# Designing an antibody Fv against a Streptomyces DUF2249 protein

The target is a DUF2249 domain-containing protein from Streptomyces.

Target sequence: MKRAPVIVHPPSTGGRRVTLHGHDLGRALRPGDVAAILRRAGFSTARFVWEDTGVIEWRDGGPDTWQMP

Starting Fv, with heavy (H:) and light (L:) chains each numbered sequentially: VH: EVQLQESGPGLVKPSETLSLTCTVSGDSISRSFWNWIRQPPGRALEWMGYIFGNGNTSYSLSLRSRITISRDTSKNQYSLRLSSVTAADTAMYYCALLGILDPGKNYWGQGTTVTVSS VL: DIVLTQSPSSLSASVGDRVTITCRASESISNSAIDYLHWFQQKPGKAPKLLIYLISRLQSGVPSRFSGSGSGTDFTLTISSLQPEDFATYYCQQYHDNLWTFGQGTKLEIK

Modelled complex:
């Protein structure tokens, strides 16, 4: 199984932590924030590799899960 | 277009610290991965380390005990310090942007030679 | 970390020849969603220039006579019809576990 470079961590106080190869990029409060975080980290959509399946791993809940358990 | 330019002393004495600065234009160093690569005369390229735009670093295992990469976002610069140098550290030093999520994004400085000599 | 071993270390060829350079990784690099295997060309006194990224993708402005292939631990760079401007040193490069590494290089000389 291929390991995803971008991880959206489980929901917690202040949103979901987003990491790239373990580097903390910030917290997302909603599904659209992940793309914004990646763009602010310098990743251009014009060379879009991270749109491929398996680039983003959602831990303990998919893109529709934003509340703590 | 991103441009990178290395600067610093060309001569460093053994046991002292090598210190270089990369000045970046065309993009903010608060983003992306900013690297140092070196090449001894007539030898292979050696990746030394990077600083990610948020300040997190990664260093090659062979240099980890001697290397520090830091940044100055107000000057749009990042820097290399390599302690306890020897003649083996004589090389051309490059700064470079090496894309991670945008792998075709690839920009290098022209390089600067550092000689370690008494 | 992953060691990249290139073969041959040097070779001589004539204009028009087909040239193949290999890169072998000490561990499979196909374990991630992004296969970071890149090829660079370097001429004396100049910074390396990216030719091929992600195993087989041609960088903008690079002639179509350059191609890359491979998977797992074994990768190749091919020049289908060697031109005078192709005499240089070639490096493979990979990224794994937050570390970049380069192969030791292959020097391509005119016969």
């Amino acid at each position: 199984m291929k390991r995803a470079p971008v991880i959206v961590h489980p929901p917690s106080t202040g949103g979901r932590r987003v990491t790239l190869h373990g580097h903390d990029l910030g917290r997302a409060l909603r599904p659209g924030d992940v793309a914004a975080i990646l763009r602010r980290a310098g990743f251009s959509t014009a060379r879009f590799v991270w749109e491929d399946t398996g680039v983003i791993e959602w831990r303990d809940g998919g893109p529709d899960t934003w509340q703590m358990p | 277009e991103v441009q990178l330019q290395e600067s610093g002393p060309g001569l460093v004495k053994p046991s002292e610290t090598l210190s270089l600065t990369c000045t970046v234009s065309g993009d903010s160093i608060s983003r992306s991965f900013w690297n140092w690569i070196r090449q001894p005369p007539g030898r292979a390229l050696e990746w030394m380390g990077y600083i990610f735009g948020n300040g997190n670093t990664s260093y090659s295992l062979s240099l980890r005990s001697r290397i520090t990469i830091s940044r100055d976002t107000s000057k749009n610069q990042y820097s290399l310090r390599l302690s306890s140098v020897t003649a083996a550290d004589t090389a051309m030093y490059y700064c470079a942007l090496l894309g991670i999520l945008d792998p075709g994004k690839n920009y290098w400085g022209q390089g600067t030679t550092v000689t370690v000599s008494s | 970390d992953i060691v990249l071993t290139q073969s041959p270390s040097s070779l001589s060829a004539s204009v028009g020849d087909r040239v193949t350079i290999t890169c072998r990784a000490s561990e499979s690099i196909s374990n991630s969603a992004i296969d970071y295997l890149h090829w660079f060309q370097q001429k004396p006194g100049k910074a390396p220039k990216l030719l091929i990224y992600l195993i087989s993708r041609l960088q903008s402005g690079v002639p179509s006579r350059f191609s890359g292939s491979g998977s797992g631990t074994d990768f190749t760079l091919t020049i289908s019809s060697l031109q005078p401007e192709d005499f240089a040193t070639y490096y493979c490069q990979q990224y794994h576990d937050n570390l970049w590494t380069f192969g030791q290089g292959t020097k391509l000389e005119i016969k």

All structures and binding changes here are a model's predictions, not measurements.

## 1. H:Leu101 and L:Tyr36

With phenylalanine in place of H:Leu101 and arginine in place of L:Tyr36, the design is predicted to bind far worse. The leucine packs against target Val6, Leu20, Phe43 and Trp50, while the tyrosine grazes target His21. The model cannot place the mutant confidently. A ring may crowd the leucine's hydrophobic site, but either mutation could be responsible.

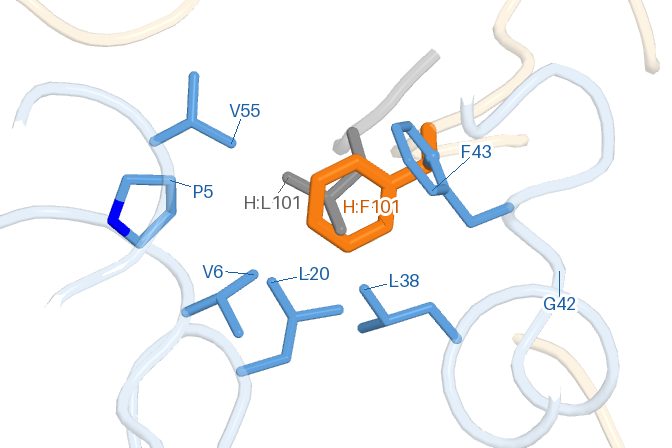
Phenylalanine in place of H:Leu101 near target Val6, Leu20 and Phe43, with the old side chain gray, the new one orange and target residues blue. Dashes in these pictures mark polar contacts in a single prediction; a bond that most other predictions lack is treated as absent in the text.

## 2. H:Asp102

Asparagine in place of H:Asp102 is predicted to diminish binding sharply. The aspartate lies against target Phe43 and Arg47, and the mutant has no reliable bound structure. Asparagine is similar in size but neutral, which suggests that a negative charge near Arg47 matters.

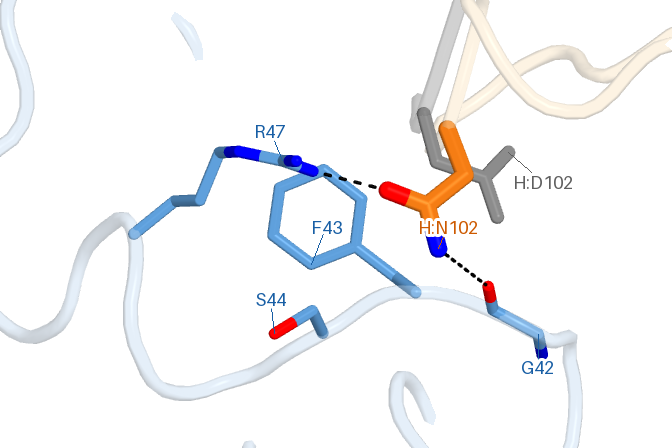
Asparagine in place of H:Asp102, with target Phe43 and Arg47.

## 3. H:Phe52, H:Asp102 and L:Arg57

This design has valine in place of H:Phe52, asparagine in place of H:Asp102 and leucine in place of L:Arg57, and its predicted affinity is lower. The phenylalanine covers target His23, Leu25 and Ala41, a span probably too wide for valine, while the arginine only brushes target Val49. The mutant's placement is uncertain, so contacts cannot explain why it suffers less than with H:Asn102 alone.

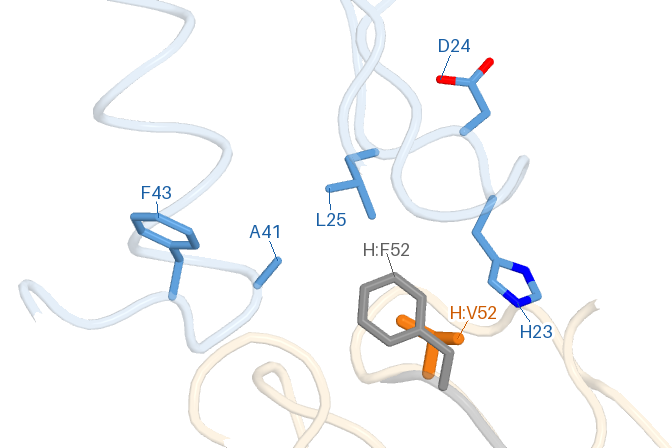
Valine in place of H:Phe52, with target His23, Leu25 and Ala41.

## 4. L:Trp100

Tyrosine in place of L:Trp100 is predicted to boost binding. Neither residue contacts the target steadily, so the effect appears indirect. L:Tyr36 now packs against target His21 and hydrogen bonds to it, while H:Arg31 leaves target Ala41, and H:Phe52 and H:Asn56 leave target His23. The smaller ring may let neighboring loops settle differently. This design becomes the parent sequence.

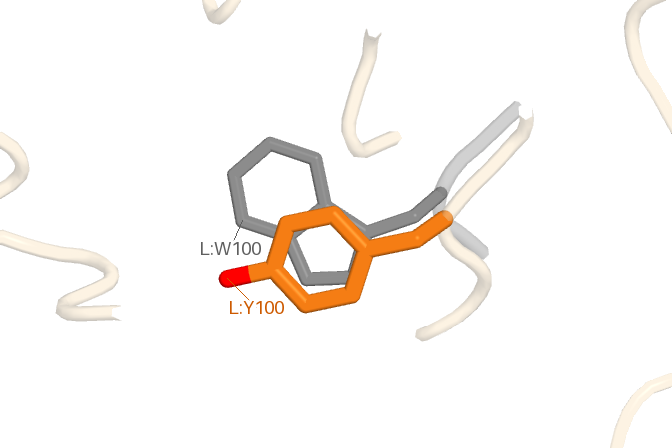
Tyrosine in place of L:Trp100, with no target residue near enough to draw.

## 5. H:Leu101 and L:Ser30

Tyrosine in place of H:Leu101, together with aspartate in place of L:Ser30, makes the Fv much less likely to bind, by the model. In the parent sequence, the leucine sits against target Pro5, Leu20 and Phe43, and the serine skims target Lys2. No dependable complex emerges. Aspartate could in principle pair with Lys2, so suspicion falls more on the bulky tyrosine.

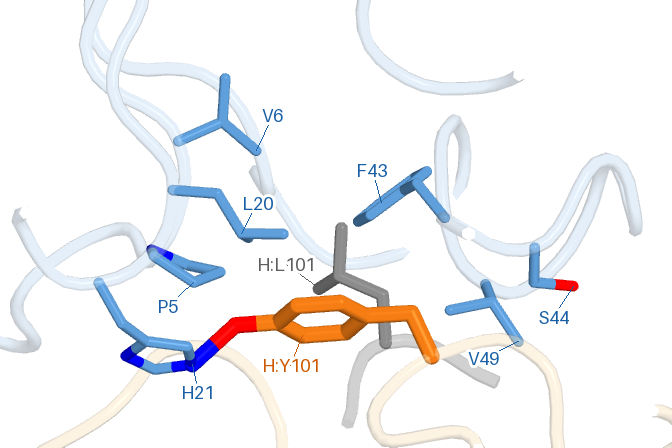
Tyrosine in place of H:Leu101, with target Pro5, Leu20 and Phe43.

## 6. H:Ser32 and H:Gly53

With asparagine in place of H:Ser32 and proline in place of H:Gly53, the design is expected to be a stronger binder. The backbone hydrogen bond from H:32 shifts from target Ala41 to Arg40, at the end of a helix. Proline lightly touches both, where glycine had no steady contact. H:Phe52 trades target Ala41 for His23, which H:Phe33 releases. Proline may stiffen its loop usefully, though the two effects cannot be separated. Both mutations join the parent sequence.

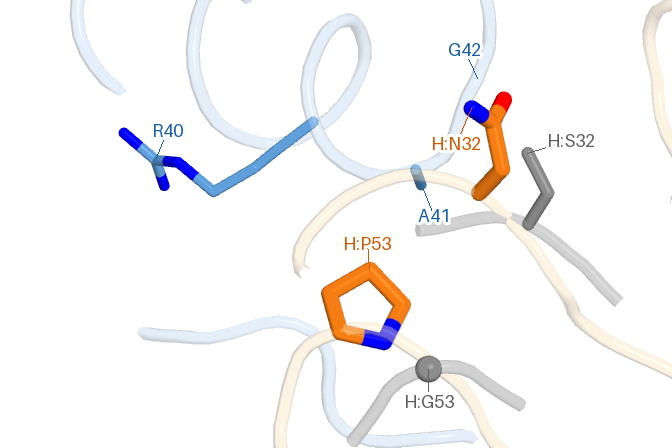
Asparagine in place of H:Ser32 and proline in place of H:Gly53, with target Arg40, Ala41 and Gly42.

## 7. H:Ile29 and H:Lys105

Predicted affinity is far lower with valine in place of H:Ile29 and arginine in place of H:Lys105. Neither residue at H:29 holds a contact with the target. The lysine hydrogen bonds to the backbone of target Gly42, whereas arginine in this design hardly reaches it. Losing that bond may contribute, even though the charge is kept.

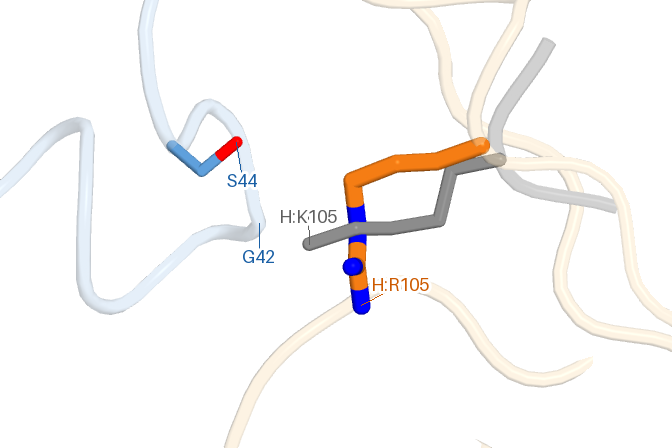
Arginine in place of H:Lys105, with target Gly42 and Ser44.

## 8. L:Ala33

Given glycine in place of L:Ala33, the Fv is predicted to bind much worse. The alanine forms a backbone-to-backbone hydrogen bond with target Arg3, and the mutant cannot be positioned with confidence. Glycine has the same backbone groups, but its flexibility may loosen the loop that presents them.

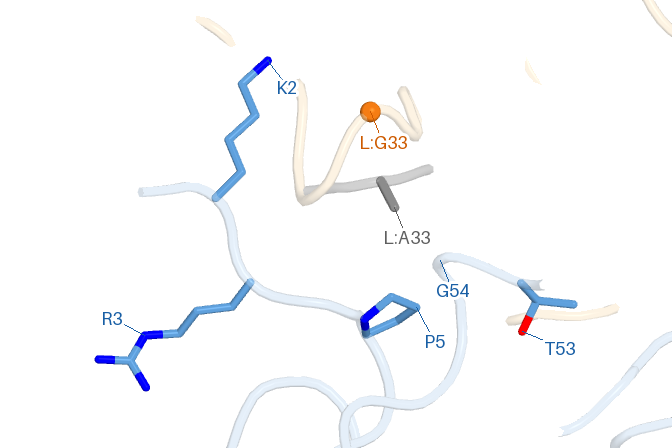
Glycine in place of L:Ala33, with target Lys2, Arg3 and Pro5.

## 9. H:Leu101, L:Ser32 and L:Asp35

Phenylalanine in place of H:Leu101, proline in place of L:Ser32 and proline in place of L:Asp35 are together predicted to diminish binding greatly. The model finds no convincing complex, and several causes are plausible. The aspartate's salt bridge to target Lys2 is removed, two prolines may distort the loop beside target Arg3, and a ring again replaces the well-packed leucine.

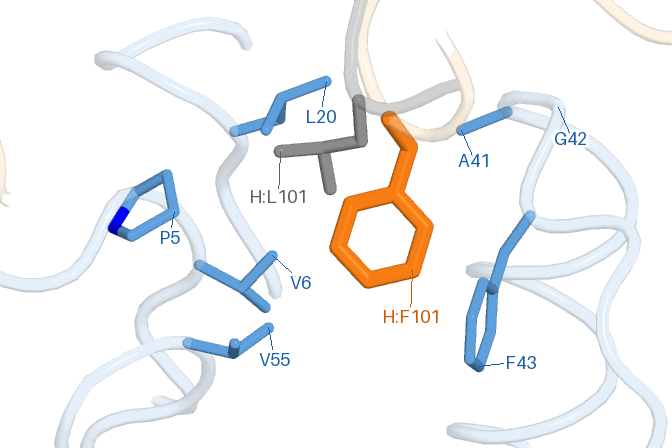
Phenylalanine in place of H:Leu101, with target Pro5, Leu20 and Phe43.

## 10. H:Leu101, L:Ser30 and L:Ser32

A design with tyrosine in place of H:Leu101, isoleucine in place of L:Ser30 and glutamate in place of L:Ser32 is expected to be a far weaker binder. Both serines graze target Lys2, and L:Ser32 also brushes target Arg3 and His21. The mutant's binding mode is unresolved. An aromatic residue at H:101 again accompanies a large loss, although always alongside light-chain mutations.

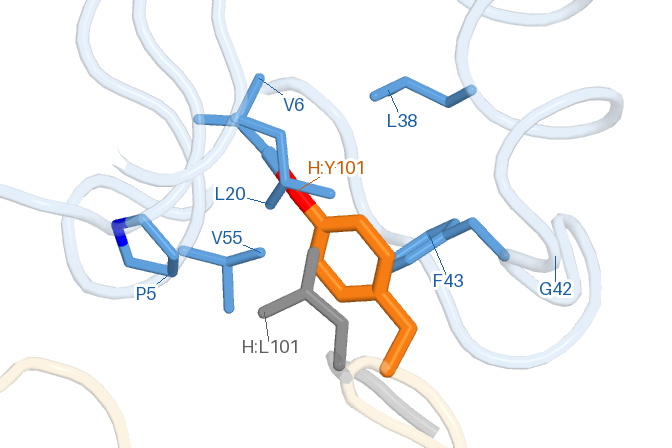
Tyrosine in place of H:Leu101, with target Pro5, Leu20 and Phe43.

## 11. H:Tyr50 and H:Asn54

With arginine in place of H:Tyr50 and arginine in place of H:Asn54, the Fv is far less likely to bind, by the model. The tyrosine stacks against target His23 and hydrogen bonds to it, but its replacement makes no lasting contact. H:Arg54 lies along target Leu25 and Gly26 without the asparagine's bond to the target Asp24 backbone. H:Asn56 picks up His23, yet L:Asn98 loses it and H:Phe52 leaves Leu25. The long, charged side chains seem to unsettle the contacts along this strand.

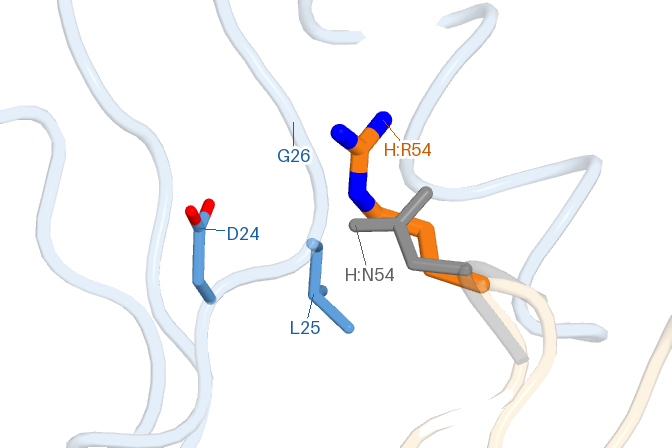
Arginine in place of H:Asn54, with target Asp24, Leu25 and Gly26.

## 12. H:Tyr50 and L:Ser32

Asparagine in place of H:Tyr50 and asparagine in place of L:Ser32 leave predicted affinity much lower. No trustworthy structure shows the new contacts. Asparagine probably lacks the reach and flat surface that tyrosine offers target His23, though the change at the lightly contacting serine may also count.

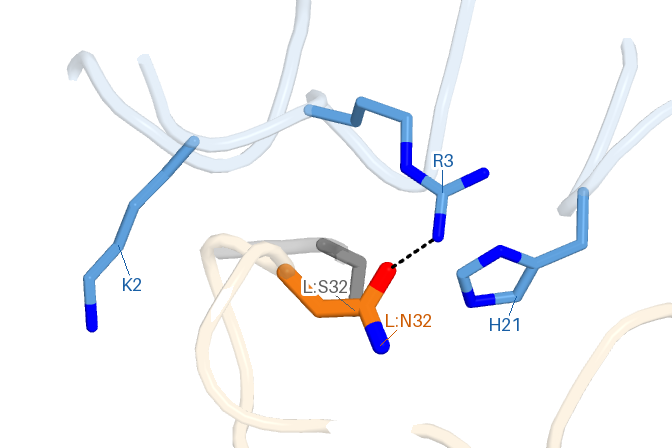
Asparagine in place of L:Ser32, with target Lys2, Arg3 and His21.

## 13. L:Ile34 and L:Tyr95

The design with valine in place of L:Ile34 and phenylalanine in place of L:Tyr95 is predicted to bind worse. The shorter valine retains only a slight touch on target Pro5, while phenylalanine keeps the packing on target His21. H:Phe52 moves from target His23 to Arg40 and Ala41, and H:Asn56 meets His23. The hydrogen bonds from H:Tyr50 to His23 and H:Lys105 to target Gly42 disappear, suggesting that small trims can shift the whole interface.

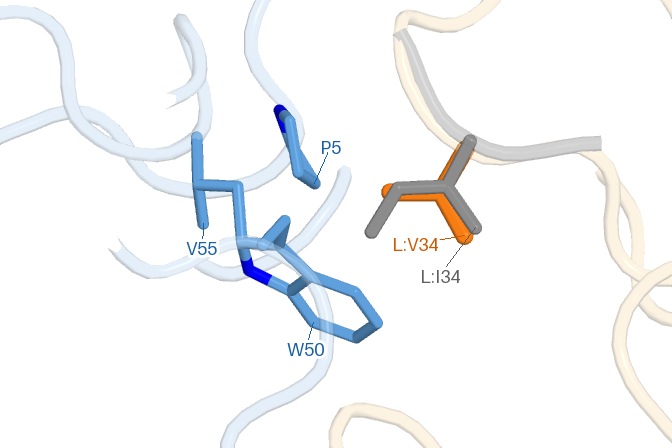
Valine in place of L:Ile34, with target Pro5, Trp50 and Val55.

## 14. H:Phe52, H:Leu101 and L:Ile34

Isoleucine in place of H:Phe52, glycine in place of H:Leu101 and leucine in place of L:Ile34 give what is expected to be a weaker binder. Isoleucine keeps target His23 but misses Leu25, and glycine gives up the leucine's hydrophobic packing. L:Leu34 holds target Pro5 and adds Phe48. H:Asp102 gains a backbone bond to target Gly42 as H:Lys105 loses its own. The new contacts apparently do not repay the losses.

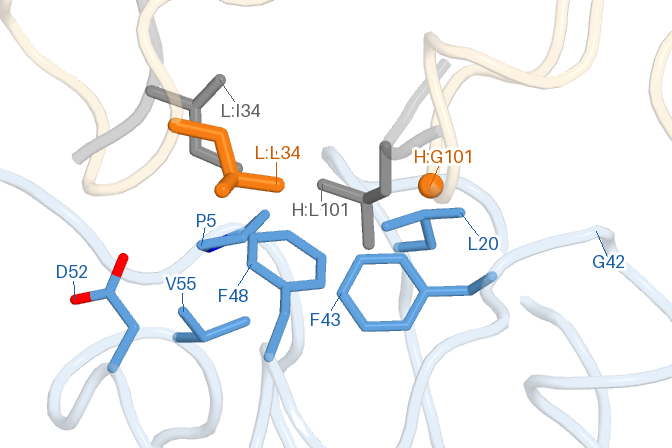
Glycine in place of H:Leu101 and leucine in place of L:Ile34, with target Pro5, Leu20, Phe43 and Phe48.

## 15. H:Arg31, H:Asn32 and L:Tyr95

Lysine in place of H:Arg31, serine in place of H:Asn32 and histidine in place of L:Tyr95 are predicted to diminish binding steeply. In the parent sequence, the heavy-chain pair engages target Arg40 through packing and a backbone bond, and the tyrosine rests on target His21. The mutant has no credible placement, so the loss cannot be traced to either site.

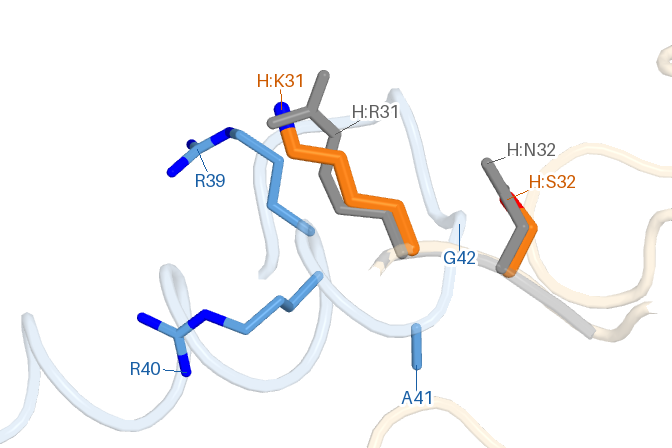
Lysine in place of H:Arg31 and serine in place of H:Asn32, laid onto the parent sequence's pose beside target Arg40 and Ala41.

## 16. L:Asn98

Aspartate in place of L:Asn98 makes the design much less likely to bind, by the model. It keeps the hydrogen bond and packing with target His23 but loses the bond to the target His21 backbone. Asparagine's amide can donate a hydrogen to a backbone carbonyl and a carboxylate cannot, which probably explains the drop. New packing of H:Asn32 on target Gly42 does not compensate.

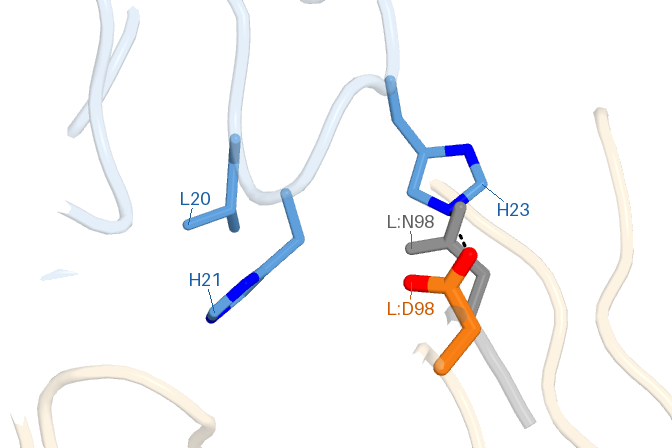
Aspartate in place of L:Asn98, with target Leu20, His21 and His23.

## 17. H:Lys105

Predicted affinity is far lower with phenylalanine in place of H:Lys105. The ring cannot reproduce the lysine's hydrogen bond to the target Gly42 backbone and finds no steady contact. H:Phe52 also slips off target Leu25. This position appears to need a hydrogen bond donor.

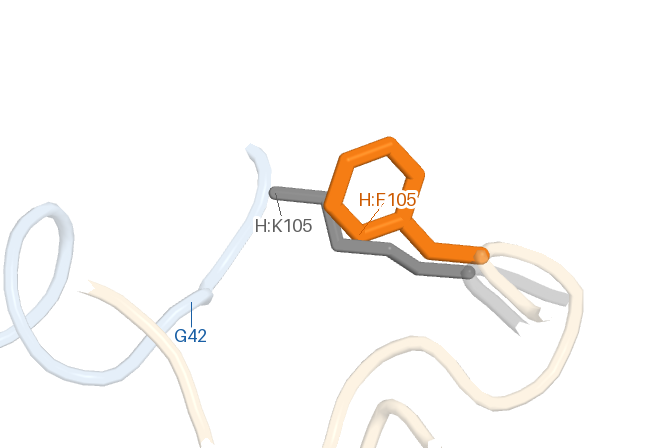
Phenylalanine in place of H:Lys105, with target Gly42.

## 18. H:Ile29, H:Asn56 and H:Lys105

With valine in place of H:Ile29, glycine in place of H:Asn56 and arginine in place of H:Lys105, the design is predicted to bind better. Arginine keeps the bond to the target Gly42 backbone, H:Phe33 regains target His23, and H:Asp102 packs on target Phe43. Design 7 differs only in lacking H:Gly56, so glycine makes the difference in this background. Neither it nor the asparagine holds a target contact, and it may act by relaxing its loop. All three mutations are kept.

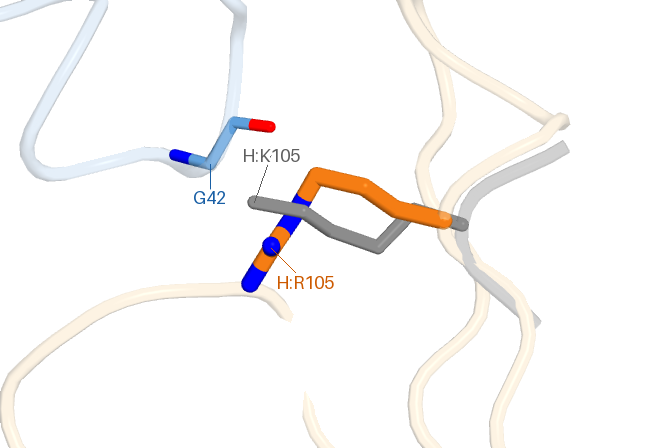
Arginine in place of H:Lys105, with target Gly42.

## The resulting Fv

Design 18 is the best overall and is predicted to bind far better than the starting Fv, with a confidently modelled interface. It carries H:Val29, H:Asn32, H:Pro53, H:Gly56, H:Arg105 and L:Tyr100.

Final sequence: VH: EVQLQESGPGLVKPSETLSLTCTVSGDSVSRNFWNWIRQPPGRALEWMGYIFPNGGTSYSLSLRSRITISRDTSKNQYSLRLSSVTAADTAMYYCALLGILDPGRNYWGQGTTVTVSS VL: DIVLTQSPSSLSASVGDRVTITCRASESISNSAIDYLHWFQQKPGKAPKLLIYLISRLQSGVPSRFSGSGSGTDFTLTISSLQPEDFATYYCQQYHDNLYTFGQGTKLEIK

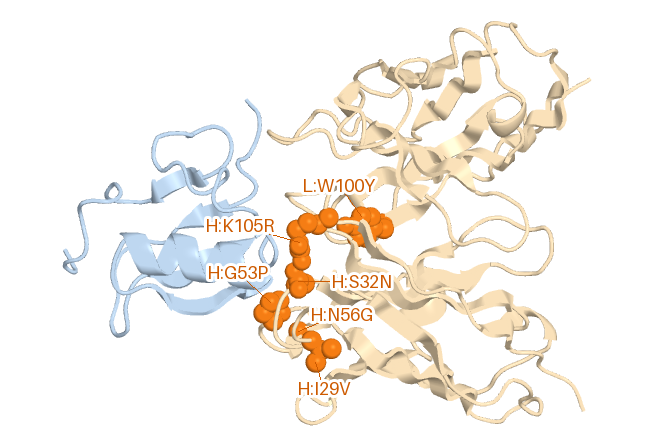
The final complex, with the target pale blue, the binder pale orange and side chains that differ from the start as orange spheres.

## What the predictions favor

The target's hydrophobic patch at Leu20 and Phe43 is covered by H:Phe33, H:Ile100 and H:Leu101. The predictions favor leucine at H:101, although its replacements all come with other mutations, and an acidic H:102 beside target Arg47.

Around target His21 and His23, they favor aromatic rings at H:50, H:52, L:36 and L:95, with a neutral amide at L:98. Hydrogen bonds to the target's backbone matter throughout: L:Asn31 and L:Ala33 to Arg3, L:Asn98 to His21, H:Asn54 to Asp24, H:Asn32 to Arg40, and a long, basic H:105 to Gly42.

The changes to avoid are glycine at L:33, aspartate at L:98, asparagine at H:102 and phenylalanine at H:105, and probably rings at H:101 or loss of H:Tyr50. The predicted gains involve positions with little or no direct contact, such as L:100, H:53 and H:56, which suggests keeping the anchoring chemistry and adjusting the loops that present it.